The antibody covers one face of a helix near the N-terminus of the target, an SCP domain-containing protein from the Plagiorchiida flukes, along with the loop leading into that helix and the edges of a second helix and nearby strands. The surface is largely polar and rich in charged side chains.

Target sequence, possibly one domain of the protein: MQFGLGCITLTLLLVSGLSKITEREKHSLLTLHNQAREKALLGKILGQPAALRMPMMVWDDRLAQKAEIWSNKCTVGHDSKSDRADPRWSWVGQNFAAGGSVELGFNLWFNEHSSYNISTLKCNGVCGHYTQIIWADSTSLGCGVTDCPRSTFLYGKSIVCNYGPG

Starting Fv: VH: EVQLVESGGGLIQPGGSLRLSCVVSGFSLRFNELSWIRQAPGKGLEWVSVIYGENHIGYADSVKGRFTISRDSSQNTLYLQMNSLRAEDTAVYYCARNDFDDYAWGQGTLVTVSS VL: DIQMTQSPSPLSASVGDRVTITCQASQDVSNYVNWYQQKPGKAPKLLIHDATNLQAGVPSRFSGSGSGTDFTFTISSLQPEDIATYYCQQLADLPYTFGGGTKVEIK

Structure prediction before any mutation:
Amino acid sequence: MQFGLGCITLTLLLVSGLSKITEREKHSLLTLHNQAREKALLGKILGQPAALRMPMMVWDDRLAQKAEIWSNKCTVGHDSKSDRADPRWSWVGQNFAAGGSVELGFNLWFNEHSSYNISTLKCNGVCGHYTQIIWADSTSLGCGVTDCPRSTFLYGKSIVCNYGPG
Amino acid sequence: EVQLVESGGGLIQPGGSLRLSCVVSGFSLRFNELSWIRQAPGKGLEWVSVIYGENHIGYADSVKGRFTISRDSSQNTLYLQMNSLRAEDTAVYYCARNDFDDYAWGQGTLVTVSS
Amino acid sequence: DIQMTQSPSPLSASVGDRVTITCQASQDVSNYVNWYQQKPGKAPKLLIHDATNLQAGVPSRFSGSGSGTDFTFTISSLQPEDIATYYCQQLADLPYTFGGGTKVEIK
């Protein structure tokens, strides 16, 4: 009885993609998010009050896979809500950045805190990336990162993070 | 200023156990990526283990199942528990911080596994 | 595991020579390669991080280039104090493997 071995081998070979987030990039993005959320909990974000709760997020491979698919297109912006949807949540949030490093991209998102007023829920400018990072109900994070050709993508890396729930 | 100081090295017989410590200062262990690296006498550098965050640990295949990395954030100390030691584990062991643009290494501690 | 093939090993050169050391990764590591200098009896010293970024206090004669799989470390004008063993390391994926090292000697 030898049928099981061939099926397993074929299934494993079909999962490869064009570009996959490195372990270093996964570590950096998860750590940066959870460091920022700890700052929010301790009241250490300049101009923002302490959060009442801010659980750490855990990595989610399904969110990451969908983020990677979008990242690999090397397109500025977000995918459609239906493209990143997951039945575990009514809403999957997303942050997008372009830049030379994942750290730089994250800082573009996080530094929006300087324009956000939590007391009025108003923003002077763009704040949706920051508010997603510190959204207390978010439990899961999954990201994709692609080194894009400079000829078609001026900034180098396409950085996409999906949040469950958003 | 960032400092990492290893200790706990020494002479041990094959099959024995030893626990290395790395006391850190100038940064918090909680969210930093920390590694153990070793260098056998006259040989090159070999990465051994990493810990970052609460849930993420990696090991080199040569030590998997025998070594355990851990940390105690209240003591600012990283540990490497080494069990079932073999002659090929003889090396200087370094702890290192690999956090973005801020890389730092300790001075190393010698582990000798010999009959 | 990602293999880091470092060459040449060893390398002999004269003071003032341009020295080039290469590392080739067995798969794409983006720009996540570090270069270290190690003198006898000392801990390794980081010279270049993320392929091209010179650490503070490191002389400008040291440089790095490359991305993906092919990486180059250069000493533009070899000095007597540059006698050491040089290592590359990829930090893209576990295990964070090192190259075999290049011992640089004066001719």
């Amino acid at each position: 009885m030898q049928f099981g071995l061939g099926c397993i081998t074929l299934t494993l070979l079909l999962v490869s993609g064009l570009s996959k987030i490195t372990e270093r990039e996964k570590h950096s993005l998860l750590t940066l998010h959870n460091q920022a959320r700890e700052k929010a909990l301790l009241g250490k974000i300049l101009g923002q009050p302490a959060a009442l709760r801010m659980p750490m997020m855990v990595w989610d491979d399904r969110l990451a896979q969908k983020a990677e698919i979008w990242s690999n297109k090397c397109t500025v912006g977000h995918d459609s809500k239906s493209d990143r949807a997951d039945p575990r949540w009514s809403w999957v949030g997303q942050n997008f950045a372009a830049g030379g490093s994942v750290e730089l991209g994250f800082n573009l998102w996080f530094n929006e805190h300087s324009s956000y007023n939590i007391s009025t829920l108003k923003c002077n400018g763009v704040c949706g990336h920051y508010t997603q990072i510190i959204w207390a109900d978010s439990t899961s994070l999954g990201c994709g990162v692609t080194d894009c050709p400079r000829s078609t993508f001026l900034y180098g890396k396409s950085i996409v993070c999906n949040y469950g729930p958003g | 200023e960032v400092q990492l100081v290893e200790s706990g090295g020494g002479l041990i017989q094959p099959g024995g156990s030893l626990r290395l410590s790395c006391v850190v200062s100038g940064f918090s262990l909680r969210f930093n990526e920390l590694s153990w690296i070793r260098q056998a006498p006259g040989k090159g550098l070999e990465w051994v283990s990493v810990i970052y965050g609460e849930n993420h640990i990696g090991y080199a295949d040569s030590v998997k199942g025998r070594f355990t990395i851990s940390r105690d954030s209240s003591q600012n100390t990283l540990y490497l528990q080494m069990n079932s030691l073999r002659a090929e584990d003889t090396a200087v062991y370094y702890c290192a911080r690999n956090d973005f643009d801020d890389y730092a290494w300790g001075q190393g501690t010698l582990v000798t596994v010999s009959s | 595991d990602i293999q880091m093939t470092q060459s040449p090993s060893p390398l002999s050169a004269s003071v003032g020579d341009r020295v080039t050391i290469t590392c080739q990764a067995s798969q794409d590591v983006s720009n996540y390669v570090n270069w270290y200098q190690q003198k006898p009896g000392k801990a390794p010293k980081l010279l270049i991080h993320d392929a091209t970024n010179l650490q503070a206090g490191v002389p400008s004669r040291f440089s790095g280039s490359g991305s993906g799989t092919d990486f180059t470390f250069t000493i533009s004008s070899l000095q007597p104090e540059d006698i050491a063993t040089y290592y590359c390391q990829q930090l893209a994926d576990l295990p964070y493997t090192f190259g075999g090292g290049t011992k640089v000697e004066i001719k």

Numbering runs sequentially along each chain. Antibody residues are marked heavy or light, and all others belong to the target. Every structure and outcome here is computed, and none has been tested at the bench. Each step is compared with the parent sequence, the best design up to that point.

We begin with heavy F31->Y + heavy Y103->L. The phenylalanine, in CDR-H1, lies against N34, Q35, E38 and M56, while the CDR-H3 tyrosine hydrogen bonds to R24. The variant is predicted to bind far more weakly. It has no reliable pose, so contacts cannot be read. Leucine cannot make the tyrosine's hydrogen bond, but either mutation could be responsible.

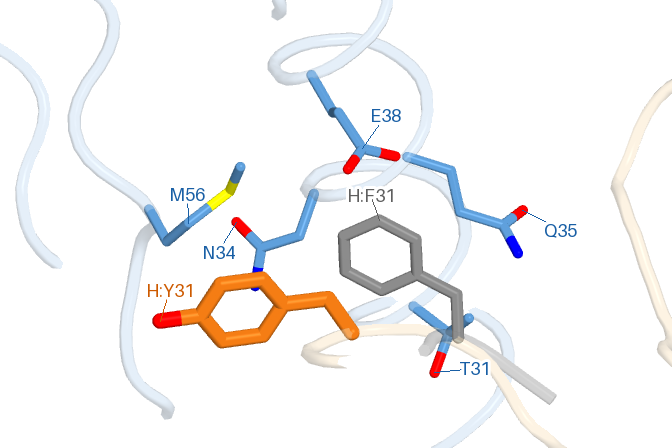
Heavy F31->Y beside N34, Q35, E38 and M56, with the old side chain gray, the new one orange and target residues blue. The close-ups each come from a single predicted structure, whose polar contacts are dashed; some don't hold up in repeat predictions, and the text doesn't count them.

Next comes heavy F100->G + light N31->R. The CDR-H3 phenylalanine rests on S28, L32 and E103, and the CDR-L1 asparagine just grazes K157. This pair is expected to reduce affinity sharply, and the model cannot place it with confidence. Glycine removes a whole ring and loosens the loop, while arginine brings positive charge toward a lysine; both are plausible costs.

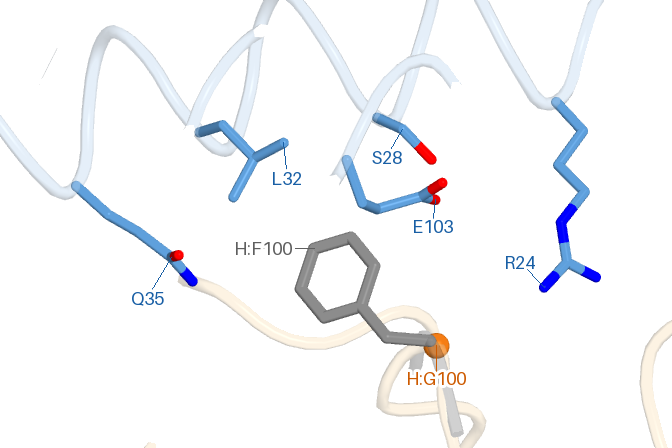
Heavy F100->G with S28, L32 and E103.

In light S30->Y + light Y96->H, the serine starts out hydrogen bonded to D147 and K157, and the CDR-L3 tyrosine only brushes R24. The result is a much poorer predicted binder, with no dependable pose. A tyrosine ring may not fit where a small hydroxyl serves two strand residues, though the histidine is not ruled out.

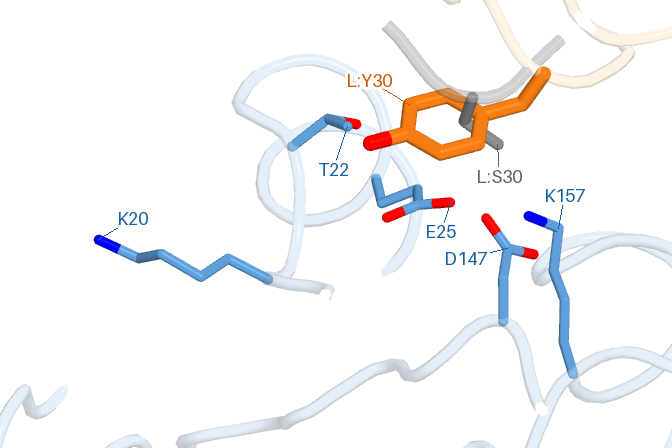
Light S30->Y near E25, D147 and K157.

Light Y32->I alters a CDR-L1 tyrosine that leans on R24 and E25 and hydrogen bonds to the latter. This is expected to be a weaker binder. Its pose is uncertain, but isoleucine offers neither a flat ring nor a hydroxyl, and those two charged side chains probably favor both.

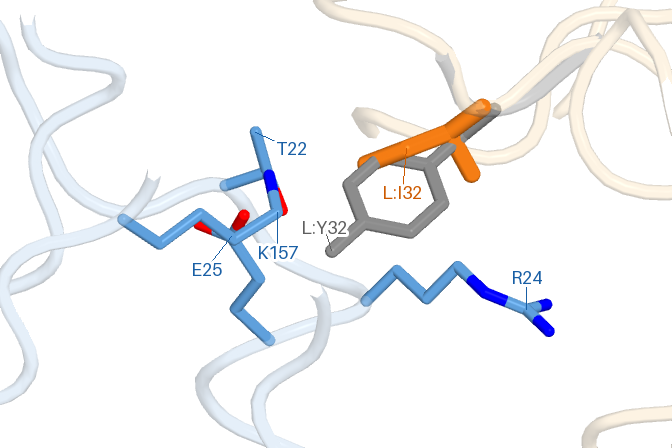
Light Y32->I, laid onto the parent's pose, with T22, R24 and E25.

Heavy E54->L + light A92->M changes a CDR-H2 glutamate in marginal contact with M56, and an alanine that sits against T22 while its backbone hydrogen bonds to that of E23 and R24. Predicted binding is far weaker, and no trustworthy pose emerges. Backbone pairing needs a close approach, which methionine may obstruct; the leucine's share is unknown.

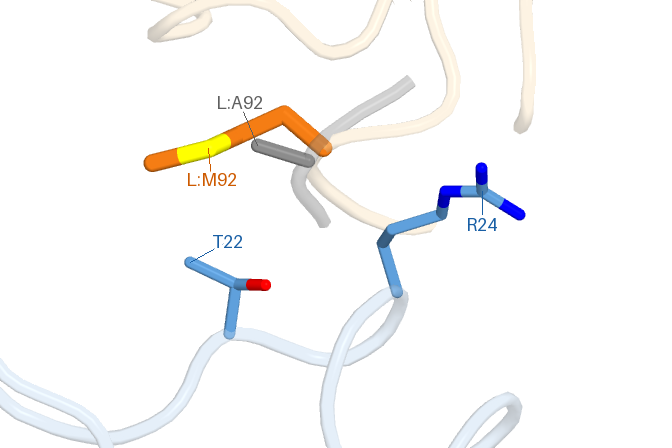
Light A92->M beside T22 and R24.

Light Y32->I + light D93->G combines the swap at the tyrosine touching R24 and E25 with removal of an aspartate that hydrogen bonds to the E23 backbone. Affinity is expected to fall steeply, again without a settled pose. The drop exceeds that of the isoleucine alone, so glycine seems to add a cost, perhaps by making CDR-L3 more flexible.

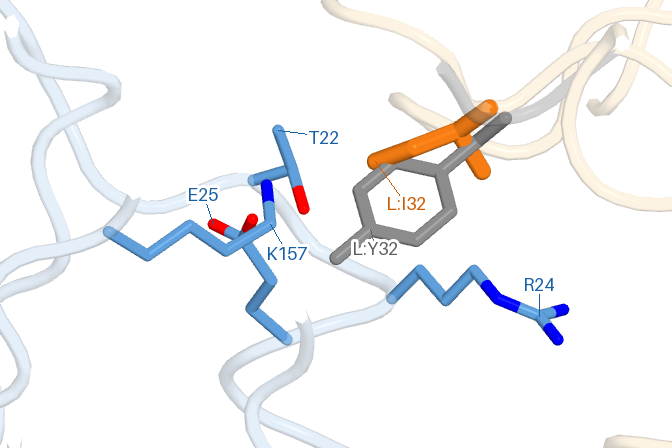
Light Y32->I, laid onto the parent's pose, near R24 and E25.

With heavy F31->N + light Y32->H, the positions in play are the ring covering N34, Q35, E38 and M56 and the ring against R24 and E25. The model makes this a much weaker binder and finds no convincing placement. Both replacements are smaller and more polar, so lost packing is a reasonable guess.

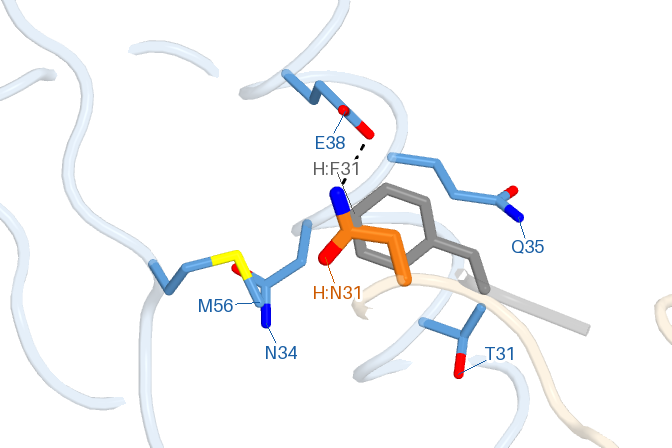
Heavy F31->N with N34, Q35, E38 and M56.

Light S30->M + light D93->Q replaces the serine bonded to D147 and K157 and the aspartate bonded to the E23 backbone. It is a far poorer predicted binder, with its pose unresolved. Methionine has no hydroxyl and glutamine reaches farther than aspartate, so either could upset these short polar links.

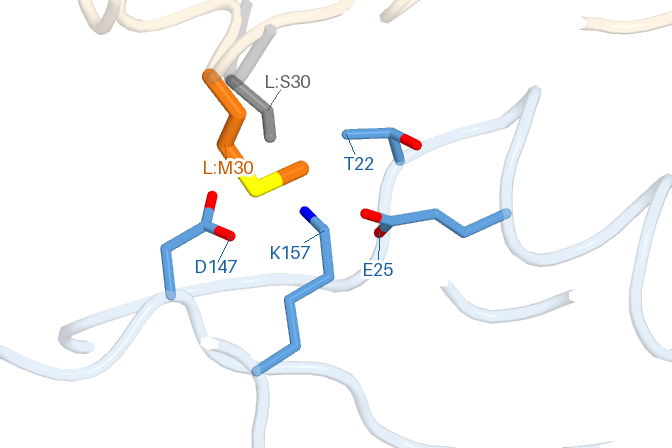
Light S30->M, laid onto the parent's pose, near D147 and K157.

Heavy F31->D + heavy Y52->N involves the phenylalanine beside Q35 and E38, and a CDR-H2 tyrosine that both packs against and hydrogen bonds to H27. The pair is predicted to bind much more weakly. No pose is reliable, but two rings are gone from the helix face, and the aspartate may repel E38.

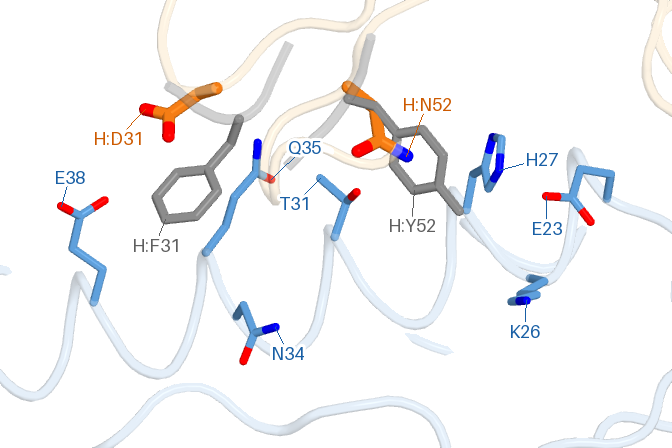
Heavy F31->D + heavy Y52->N, laid onto the parent's pose, along H27, N34, Q35 and E38.

Heavy E54->D shortens the glutamate that just reaches M56 by one methylene. This is expected to enhance affinity greatly, and it becomes the parent sequence. The pose shifts: the aspartate lies against H27 and hydrogen bonds to it, with a further hydrogen bond, involving backbone, to T31. Heavy E33 gains a salt bridge to R24, and heavy Y52 packs there too, while heavy F100 leaves S28 and L32 and light S30 releases K157. The shorter carboxylate apparently lets CDR-H2 settle onto the helix.

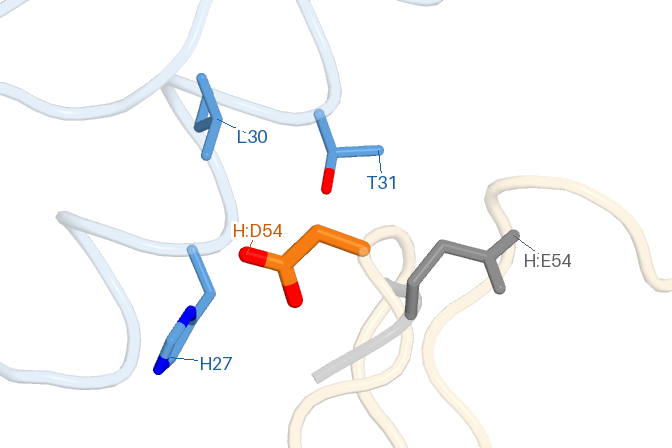
Heavy E54->D, with the old binder laid onto the new pose, beside H27, L30 and T31.

In this parent, neither residue changed by heavy N32->S + light D93->N has a steady target contact. The variant is predicted to bind more tightly, and both mutations are carried forward. The serine makes no lasting contact either, but the asparagine touches T22 and hydrogen bonds to the E23 backbone. Light S30 regains K157 and light D50 forms a salt bridge with R24, though some heavy-chain packing on R24 and N34 goes. Removing a negative charge beside E23 may help, but the serine could contribute indirectly.

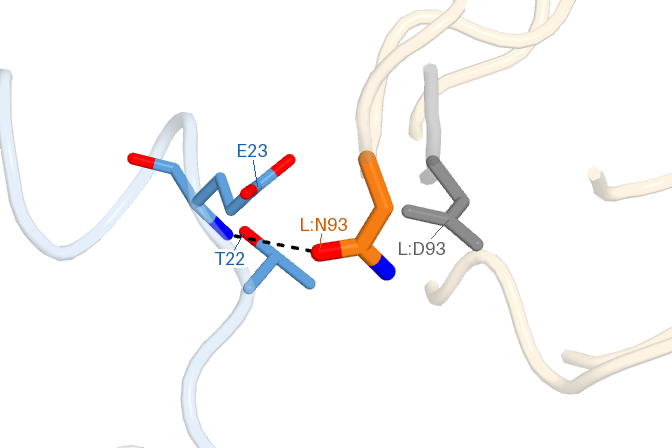
Light D93->N next to T22 and E23.

Heavy F31->Y, on its own, adds a hydroxyl to the ring now resting on T31, Q35 and E38. Predicted affinity is essentially unchanged, and the parent sequence stays. Tyrosine keeps that packing and hydrogen bonds to E38, a bond that may only replace one to water. This points toward heavy Y103->L as the trouble in the first step, although the background has since changed.

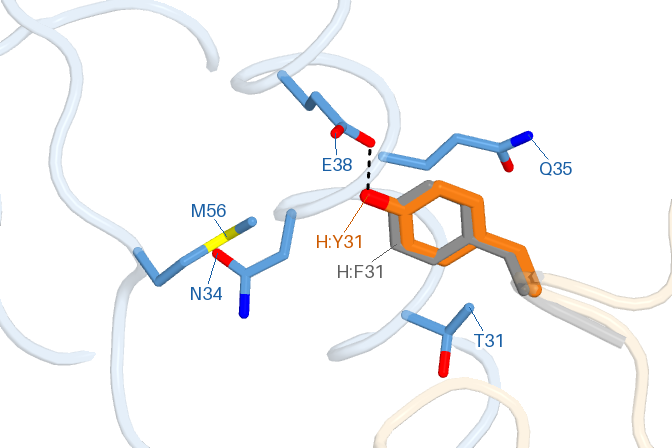
Heavy F31->Y with T31, Q35 and E38.

Heavy D54->A trims the aspartate that engages H27, L30 and T31. The mutation is expected to reduce affinity. Alanine holds no steady contact, and heavy N98 and heavy Y103 lose their hydrogen bonds to R24. Shortness alone is evidently insufficient; the carboxylate seems to help seat the heavy chain.

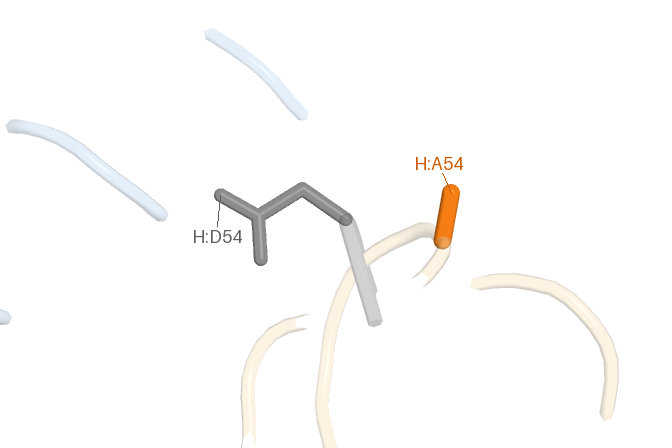
Heavy D54->A, with the old binder laid onto the new pose and no target residue close enough to draw.

Heavy S28->T + light Y96->H changes a CDR-H1 serine with no steady contact and the tyrosine at the fringe of R24. This is a better predicted binder and becomes the parent sequence. Neither new side chain consistently touches the target. Light Y32 gains packing on R24 and light N93 moves from T22 to E23, while light D50 loses its salt bridge. These contacts do not explain the gain. Since the histidine is tolerated here, light S30->Y looks the likelier problem in their earlier pairing.

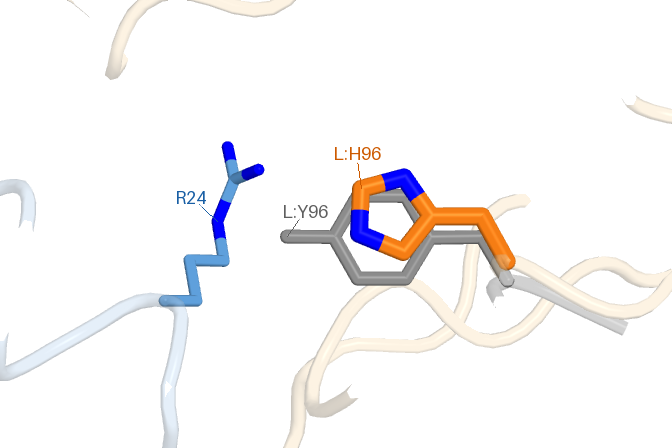
Light Y96->H near R24.

Heavy N98->L + light L91->M changes two neighbors of R24, the first linked to it by a backbone hydrogen bond and the second by packing. The variant is predicted to bind about as well as the parent and is not kept. Both contacts survive, while heavy F100 trades S101 and L104 for S28. Presumably a backbone bond can outlast a side-chain swap, and methionine supplies much the same nonpolar surface as leucine.

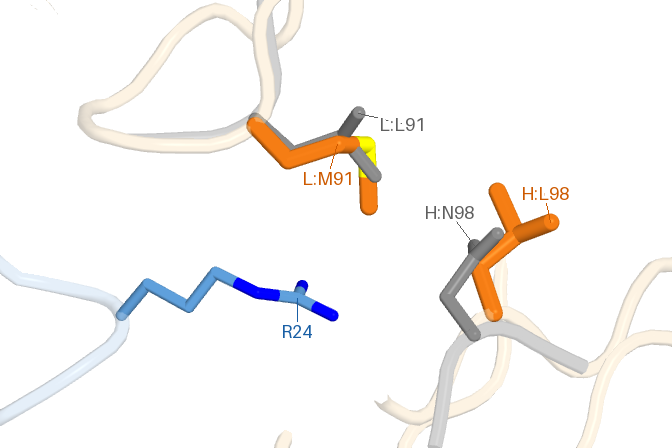
Heavy N98->L + light L91->M around R24.

Heavy D54->E + light N93->D restores the starting residues at the aspartate on H27, L30 and T31 and the asparagine on E23. It is expected to be a far weaker binder. The glutamate finds no steady contact, heavy N98 loses R24, and heavy F100 slips off S101 and L104. Light D93 still bonds to the E23 backbone. Given the earlier single mutations at heavy 54, the longer side chain is probably the main cause.

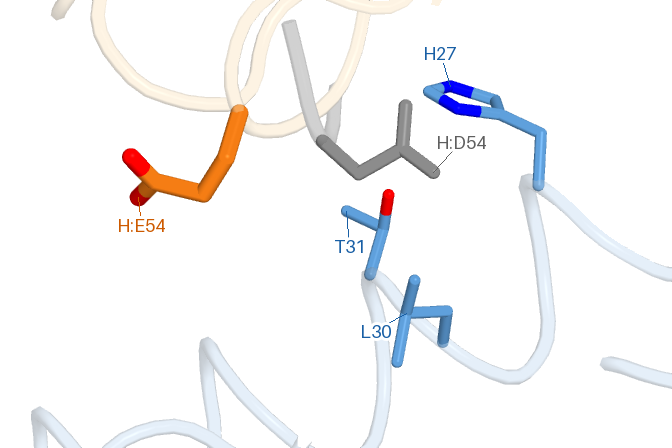
Heavy D54->E beside H27, L30 and T31.

The best design therefore carries heavy S28->T + heavy N32->S + heavy E54->D + light D93->N + light Y96->H. It has a confidently modelled interface and is predicted to bind far more tightly than the starting Fv.

Final Fv: VH: EVQLVESGGGLIQPGGSLRLSCVVSGFTLRFSELSWIRQAPGKGLEWVSVIYGDNHIGYADSVKGRFTISRDSSQNTLYLQMNSLRAEDTAVYYCARNDFDDYAWGQGTLVTVSS VL: DIQMTQSPSPLSASVGDRVTITCQASQDVSNYVNWYQQKPGKAPKLLIHDATNLQAGVPSRFSGSGSGTDFTFTISSLQPEDIATYYCQQLANLPHTFGGGTKVEIK

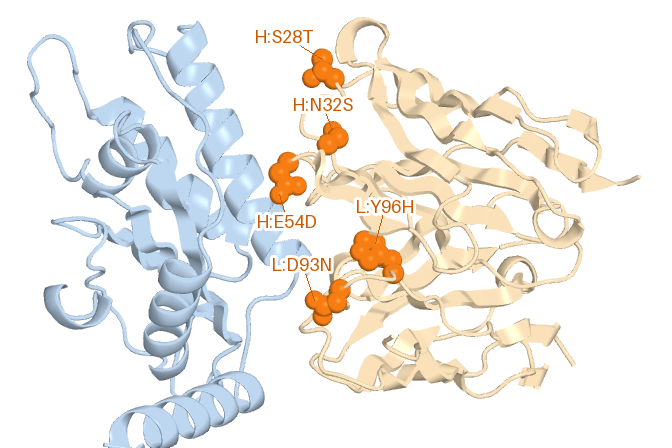
The final complex, with the target pale blue, the binder pale orange and side chains that differ from the start as orange spheres.

The predictions favor a binder that grips the N-terminal helix with both chains. The clearest preferences are aspartate at heavy 54, against H27, L30 and T31, and tyrosine at light 32, over R24 and E25. R24 is the hub, met by the carboxylate of heavy E33, hydrogen bonds from heavy N98 and heavy Y103, and packing from light L91. Farther along the helix, heavy 31 accepts phenylalanine or tyrosine, and heavy R30 pairs with E38.

Paired mutations give softer support to rings at heavy 52 and heavy 100, a small hydroxyl at light 30 for D147 and K157, a small residue at light 92 where the backbones meet, and a neutral asparagine at light 93 beside E23. The models argue against lengthening or trimming heavy D54 and, less firmly, against stripping the contacting aromatics or crowding the light chain's close polar contacts with bulky side chains.